A binder for this site has to cover a largely greasy surface, where a helix rich in isoleucine and phenylalanine sits beside nonpolar strands, while accommodating the polar and charged groups scattered around it. Burying hydrocarbon pays only if the shapes fit and no charge is stranded away from water. The target is a DUF7793 domain-containing protein from Dinghuibacter, and the binder is a 63-residue minibinder with two helices joined by a loop.

Target sequence: MTIMSPILETEYVRFEMEGDILVATYKKGKKVDLQAAQQIVRDRVEYTGGAPVLVLLCNQGVISIDKESRAYLSSQEGTHGIKAAAILSDTAATAIIGNFIIQVNKPHIPVRLFINRDRALGWLKTKA

Starting binder: SSEFDRLTKEEAEEVLRQFNEAREKHKELLFNKSPIFSDEEAVEKAIDLFKKKLEELIERLSQ

All structures and outcomes here come from computer prediction, with nothing measured at the bench. Each candidate carries mutations in the binder and is compared with the template, the best design so far.

## Candidate 1: position 18

Q18E leaves computed binding essentially unchanged and is not kept. Gln18, in the first helix, rests against the target's Ala93, and glutamate does the same. The two side chains are nearly identical in shape, which probably matters more than charge beside a methyl group.

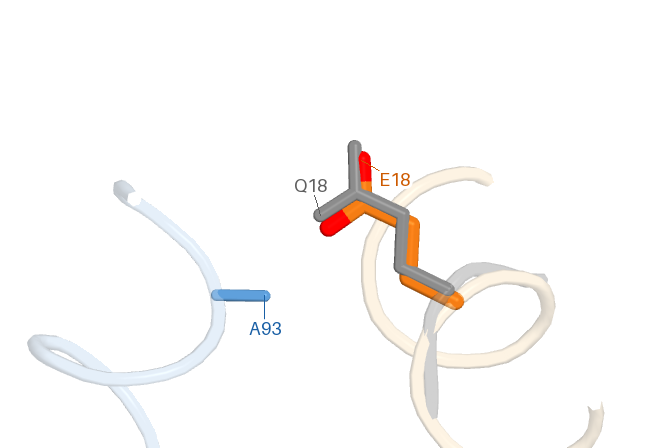
Q18E beside the target's Ala93, with the old side chain in gray, the new one in orange and target residues in blue. Here and below, any dashes link polar atoms that lie close in one sampled model; the text counts only contacts that most of the models share.

## Candidate 2: positions 31 and 50

F31E/F50W is predicted to weaken binding greatly. In the template, Phe31 lies against the target's Arg70 and hydrogen-bonds to it through the backbone. Phe50, in the second helix, covers the target's Ile96, Ile97 and Phe100. The candidate has no reliable bound structure, so either losing the first ring or enlarging the second could be responsible.

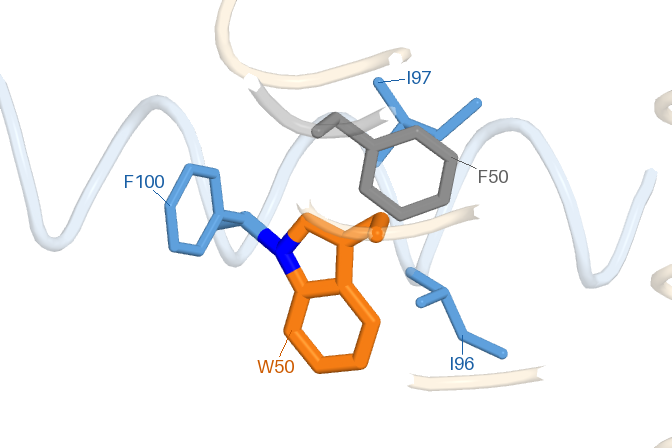
F50W with the target's Ile96, Ile97 and Phe100.

## Candidate 3: positions 7 and 42

L7I/A42T is a poorer predicted binder. Leu7, near the N-terminus, normally touches the target's Ile96, while the backbone of Ala42 hydrogen-bonds to the target's Asn105. Both mutations add a branch next to the backbone, which might disturb close packing or the second helix. The model cannot place this candidate with confidence, leaving the cause open.

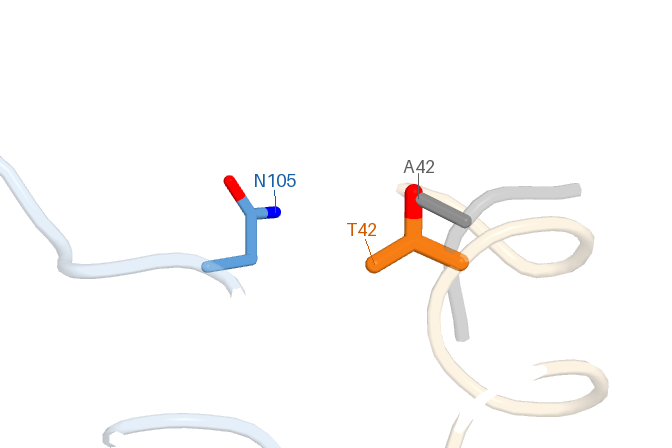
A42T next to the target's Asn105.

## Candidate 4: position 2

S2D makes no real difference to predicted binding, so the template stays. Serine and aspartate both only graze the target's Gln103, and a charge at this chain end can probably remain in water. Elsewhere, the binder's Pro35 gains the target's Tyr26, while its Ile36 loses the target's Ile102.

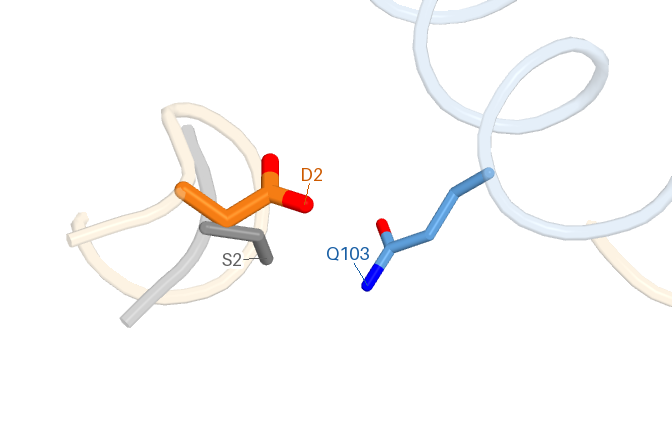
S2D near the target's Gln103.

## Candidate 5: position 32

N32E is computed to be neutral and is set aside. Asn32, at the end of the first helix, forms a backbone-to-backbone hydrogen bond with the target's Ile65. Glutamate merely brushes the target's Ile63, Ser64 and Ile65, suggesting that this bond is dispensable.

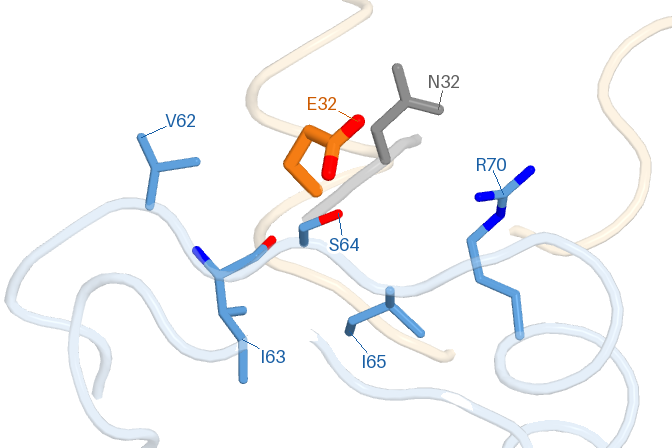
N32E alongside the target's Val62, Ile63, Ser64, Ile65 and Arg70.

## Candidate 6: positions 15, 34 and 36

With V15F/S34D/I36Q, computed binding goes down sharply. Val15 and Ser34 have only glancing contacts in the template, but Ile36, in the connecting loop, nestles among the target's Ile87, Ile102 and Val111. Putting an amide and a nearby carboxylate against these nonpolar groups is plausibly costly. No dependable complex emerges, however, and the bulkier Phe15 could contribute too.

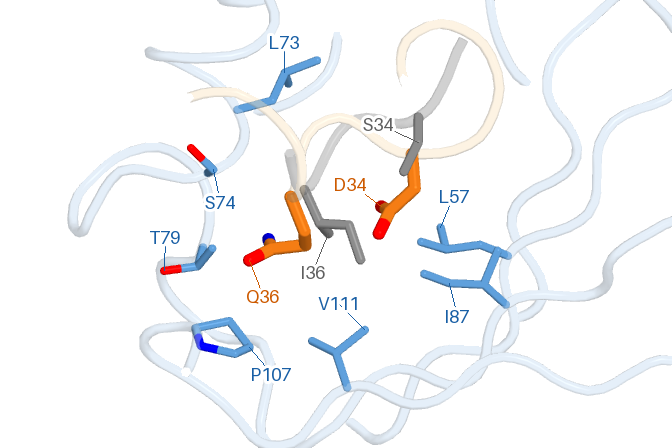
I36Q and S34D among target residues including Leu57, Leu73, Ile87 and Val111.

## Candidate 7: positions 3, 7 and 40

E3S/L7K/E40N is much less likely to bind, by the model. The template's Glu3 pairs with the target's Arg112 and hydrogen-bonds to its Asn99, and Glu40 pairs with the target's Arg70. The mutations remove these acidic partners and put a charge where Leu7 meets the target's Ile96. Any of these could matter, and the bound arrangement is too uncertain to say which.

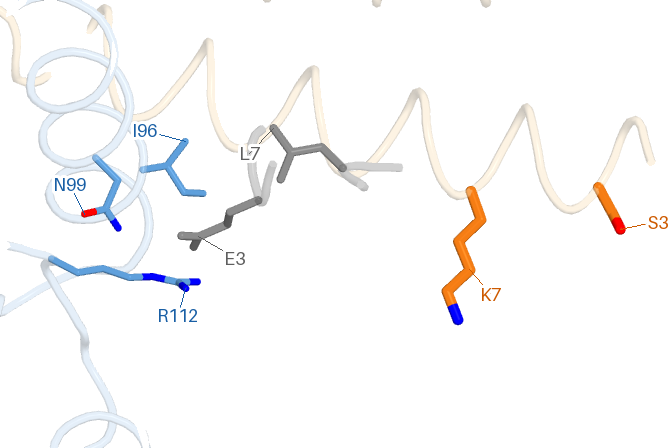
E3S and L7K, laid onto the template's pose, with the target's Ile96, Asn99 and Arg112.

## Candidate 8: positions 3 and 49

E3Y/L49S is computed to be unfavorable and yields no trustworthy complex. Tyrosine cannot reproduce the salt bridge from Glu3 to the target's Arg112. Serine is small and polar, a poor substitute for Leu49 against the target's Phe100 ring. Their separate costs are unknown.

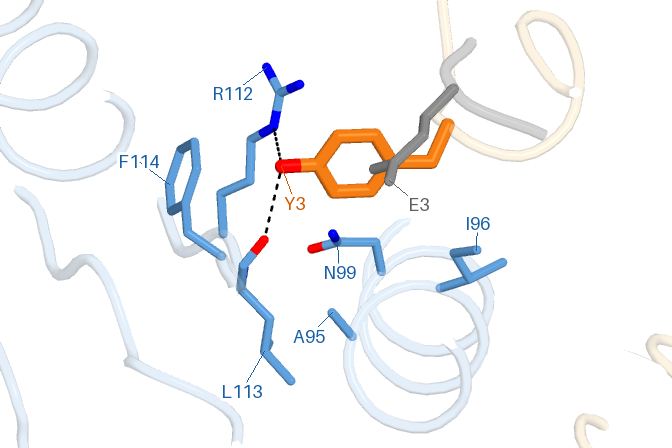
E3Y near target residues including Ile96, Asn99 and Arg112.

## Candidate 9: position 50

F50E alone is predicted to weaken binding severely. It replaces the ring covering the target's Ile96, Ile97 and Phe100 with a carboxylate, and the model no longer settles on a binding mode. The likely cost is twofold: hydrophobic packing disappears, and the charge would have to shed water against a patch that offers it no partner.

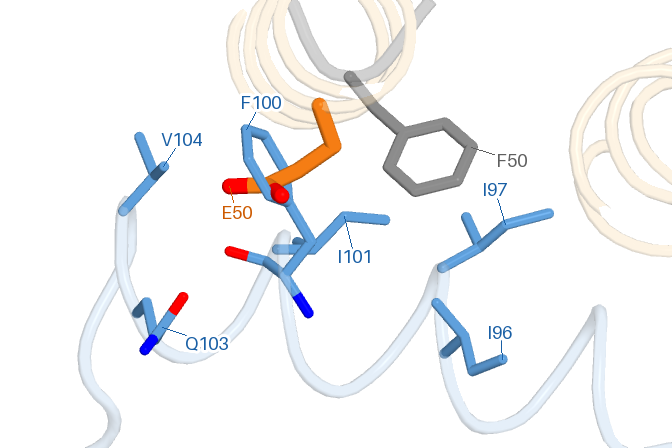
F50E, laid onto the template's pose, with target residues including Ile96, Ile97 and Phe100.

## Candidate 10: positions 26, 33 and 40

H26D/K33F/E40Y is about as good a predicted binder as the template and is not adopted. His26 hydrogen-bonds to the target's Thr94 and touches its Ile97, whereas Asp26 makes no lasting contact. The binder shifts: Phe33 meets the target's Thr94 where lysine met its Val62, and Tyr40 lies against the target's Lys67 in place of the salt bridge to Arg70. New packing may offset the lost polar bonds.

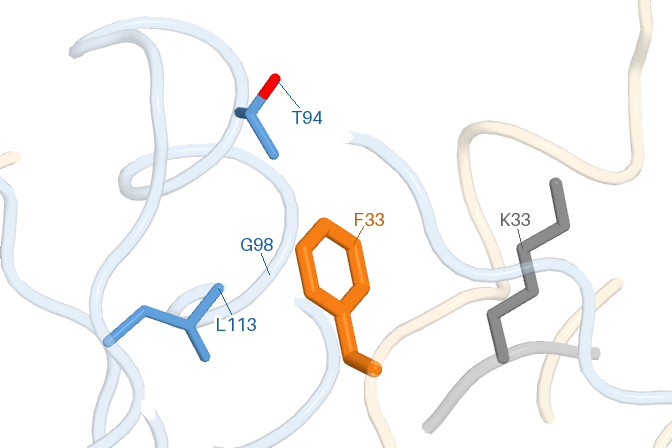
K33F with the target's Thr94, Gly98 and Leu113, the old binder laid onto the new pose.

## Candidate 11: position 35

P35V leaves computed binding level, and the template is retained. Pro35 sits against the target's Ile65 and Leu73, while valine only skims its Tyr26 and Ile87. Other contacts rearrange, with the binder's Phe37 picking up the target's Leu73. This loop seems able to adjust around another small nonpolar residue.

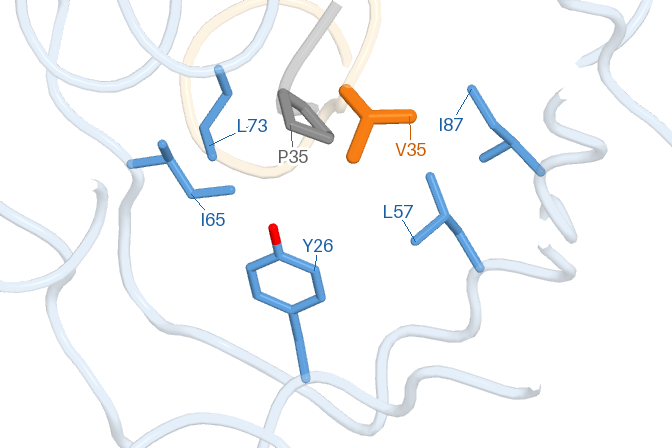
P35V among the target's Tyr26, Leu57, Ile65, Leu73 and Ile87.

## Candidate 12: positions 30 and 47

L30F/I47L is predicted to strengthen binding and becomes the template. Leu30, in the first helix, touches the target's Thr94, Ile97 and Gly98, and phenylalanine keeps only Ile97. Position 47 meets the target's Ile101 with either side chain, while the binder's Lys53 leaves the target's Phe100. Both mutations preserve nonpolar character, but the contacts do not explain the gain, and neither can be credited alone.

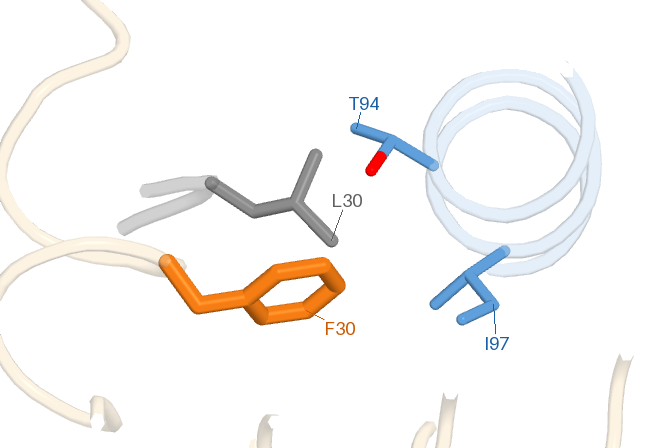
L30F with the target's Thr94 and Ile97, the old binder laid onto the new pose.

## Candidate 13: positions 30 and 43

F30W/V43M brings no appreciable change in predicted binding and is left behind. Tryptophan lies on the target's Ile97 just as phenylalanine does. Methionine gives up Val43's contact with the target's Ile101 and only grazes its Asn105. In this pairing, larger side chains appear tolerated without adding useful packing.

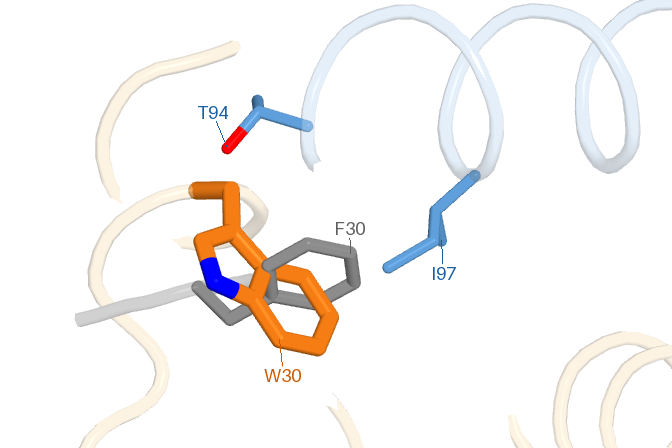
F30W beside the target's Thr94 and Ile97.

## Candidate 14: positions 30, 49 and 50

F30Y/L49R/F50S is a far poorer predicted binder, with no credible bound structure. Leu49 and Phe50 together cover the target's Phe100, and arginine and serine would strip away much of that nonpolar cover. This fits the result for F50E, although the hydroxyl added at position 30, near the target's Ile97, may also count.

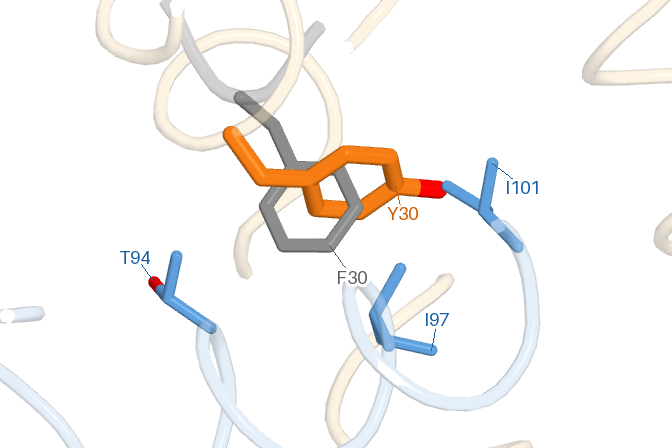
F30Y with the target's Thr94, Ile97 and Ile101.

## Candidate 15: positions 35 and 50

P35D/F50Y is computed to be highly unfavorable. Aspartate brings a charge to where Pro35 touches the target's Leu73, and tyrosine adds a hydroxyl to the ring on the target's Ile96, Ile97 and Phe100. Both put polar atoms near hydrocarbon. Without a well-defined complex or separate tests, the loss cannot be pinned on either.

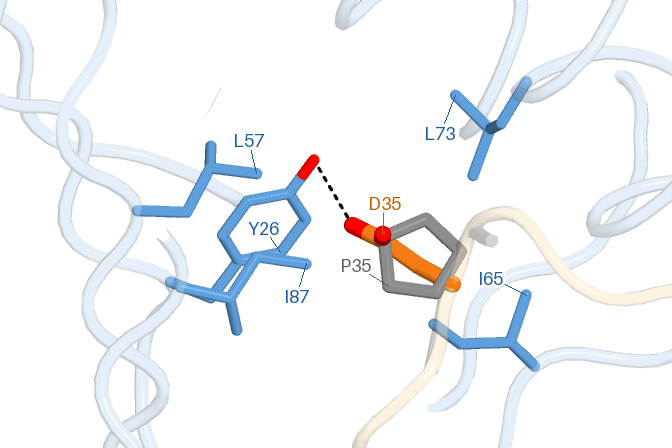
P35D among the target's Tyr26, Leu57, Ile65, Leu73 and Ile87.

## Candidate 16: position 26

With H26A, computed binding goes up markedly, making this the new template. His26 has no persistent target contact in the preceding template, and alanine only lightly touches the target's Thr94 and Ile97. The gains lie elsewhere along the first helix: Ala22 reaches the target's Ala93, and Leu29 reaches its Ile87 and Leu113. Some contacts go, including Phe30's with the target's Ile97 and Ser38's hydrogen bond to its Ser74.

Removing the bulky, polar ring may let the helix settle more snugly, and alanine also favors helical structure. Aspartate is smaller than histidine too, but it is charged and appears only alongside other mutations in candidate 10.

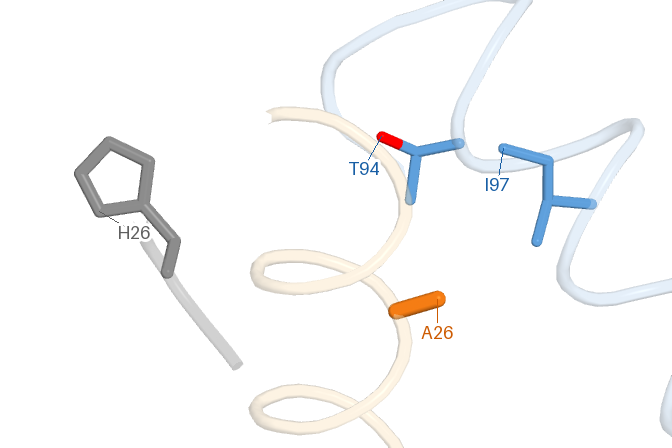
H26A with the target's Thr94 and Ile97, the old binder laid onto the new pose.

## Candidate 17: positions 34, 47 and 55

S34A/L47I/E55K is more likely to bind, by the model, and takes over as the template. Position 34 touches the target's Ile87 before and after, so dropping the hydroxyl may suit that nonpolar neighbor. Position 47 returns to isoleucine, still against the target's Ile101. Neither Glu55 nor Lys55 holds a target contact. With the same partners throughout, the source of the improvement remains uncertain.

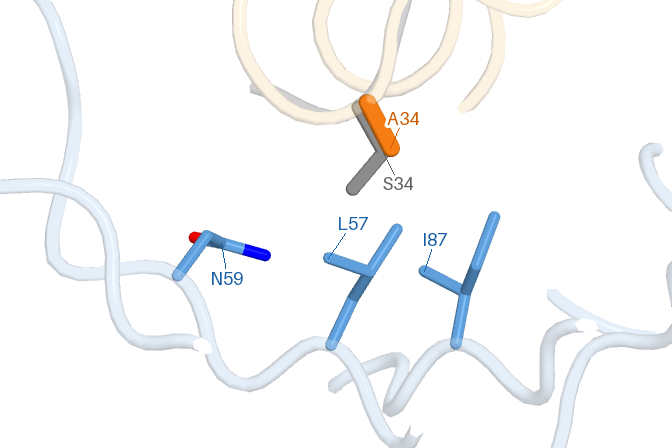
S34A near the target's Leu57, Asn59 and Ile87.

## Candidate 18: positions 22 and 50

A22L/F50H is predicted to weaken binding and is dropped. Leu22 keeps alanine's contact with the target's Ala93 and adds its Ile97, while His50 retains Phe50's partners. The binder shifts, however. Gln18 and Phe19 gain contacts around the target's Ala93, but Glu3, Phe4 and Leu7 lose theirs with its Asn99, Phe100 and Ile96. Leucine's bulk may displace the helix, or histidine may be too polar for its patch.

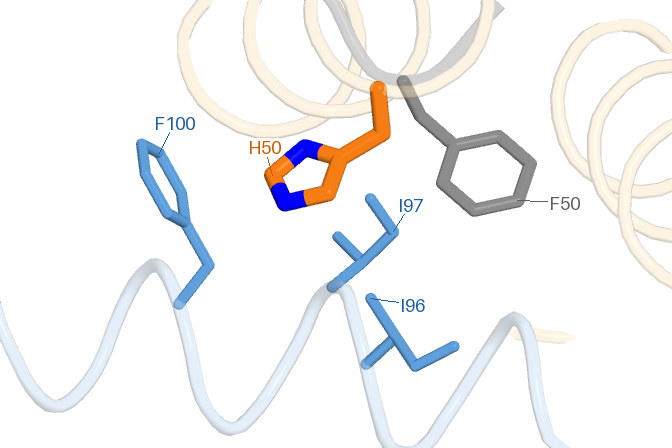
F50H with the target's Ile96, Ile97 and Phe100, the old binder laid onto the new pose.

## What the predictions favor

Candidate 17 is the best design overall, differing from the start by H26A/L30F/S34A/E55K. It is a far better predicted binder than the starting sequence, and its interface is modelled with confidence.

Final binder: SSEFDRLTKEEAEEVLRQFNEAREKAKELFFNKAPIFSDEEAVEKAIDLFKKKLKELIERLSQ

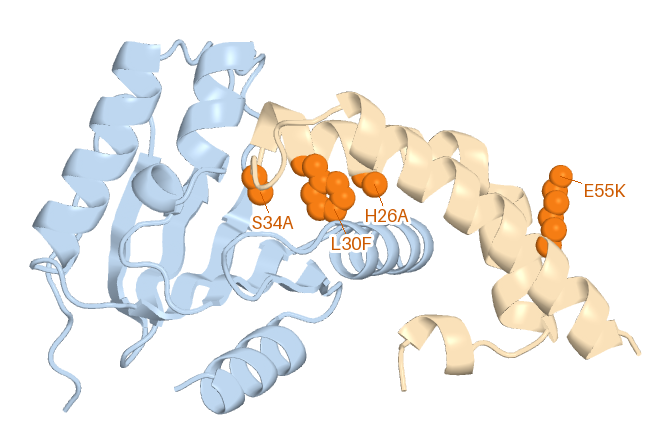
The final complex, with the target in pale blue, the binder in pale orange and side chains that differ from the start as orange spheres.

The predictions favor broad nonpolar coverage of the target's helix around Ile96, Ile97, Phe100 and Ile101. The binder's Phe50 is central, supported by Phe4, Leu7, Val43, Ala46, Ile47 and Leu49. Every candidate that replaces it has lower computed binding, though only glutamate is tested alone.

The first helix does best with alanine at 26 and a large hydrophobic residue at 30, where phenylalanine finally reaches the target's Gly98, Ile101, Ile102 and Leu113. In the loop, nonpolar Ala34, Pro35, Ile36 and Phe37 cover the target's Leu73, Ile87, Ile102 and Val111.

Polar contacts complete the interface: the binder's Glu3 meets the target's Asn99, Lys25 meets Asp90, Glu40 meets Arg70, and the backbone of Ala42 meets Asn105. Their individual worth is untested, and an acidic residue at 2, 18 or 32 brings no predicted gain. The model argues for avoiding bulk at 26 and for keeping charged or polar groups away from position 50 and, less certainly, from position 49 and the loop's nonpolar contacts.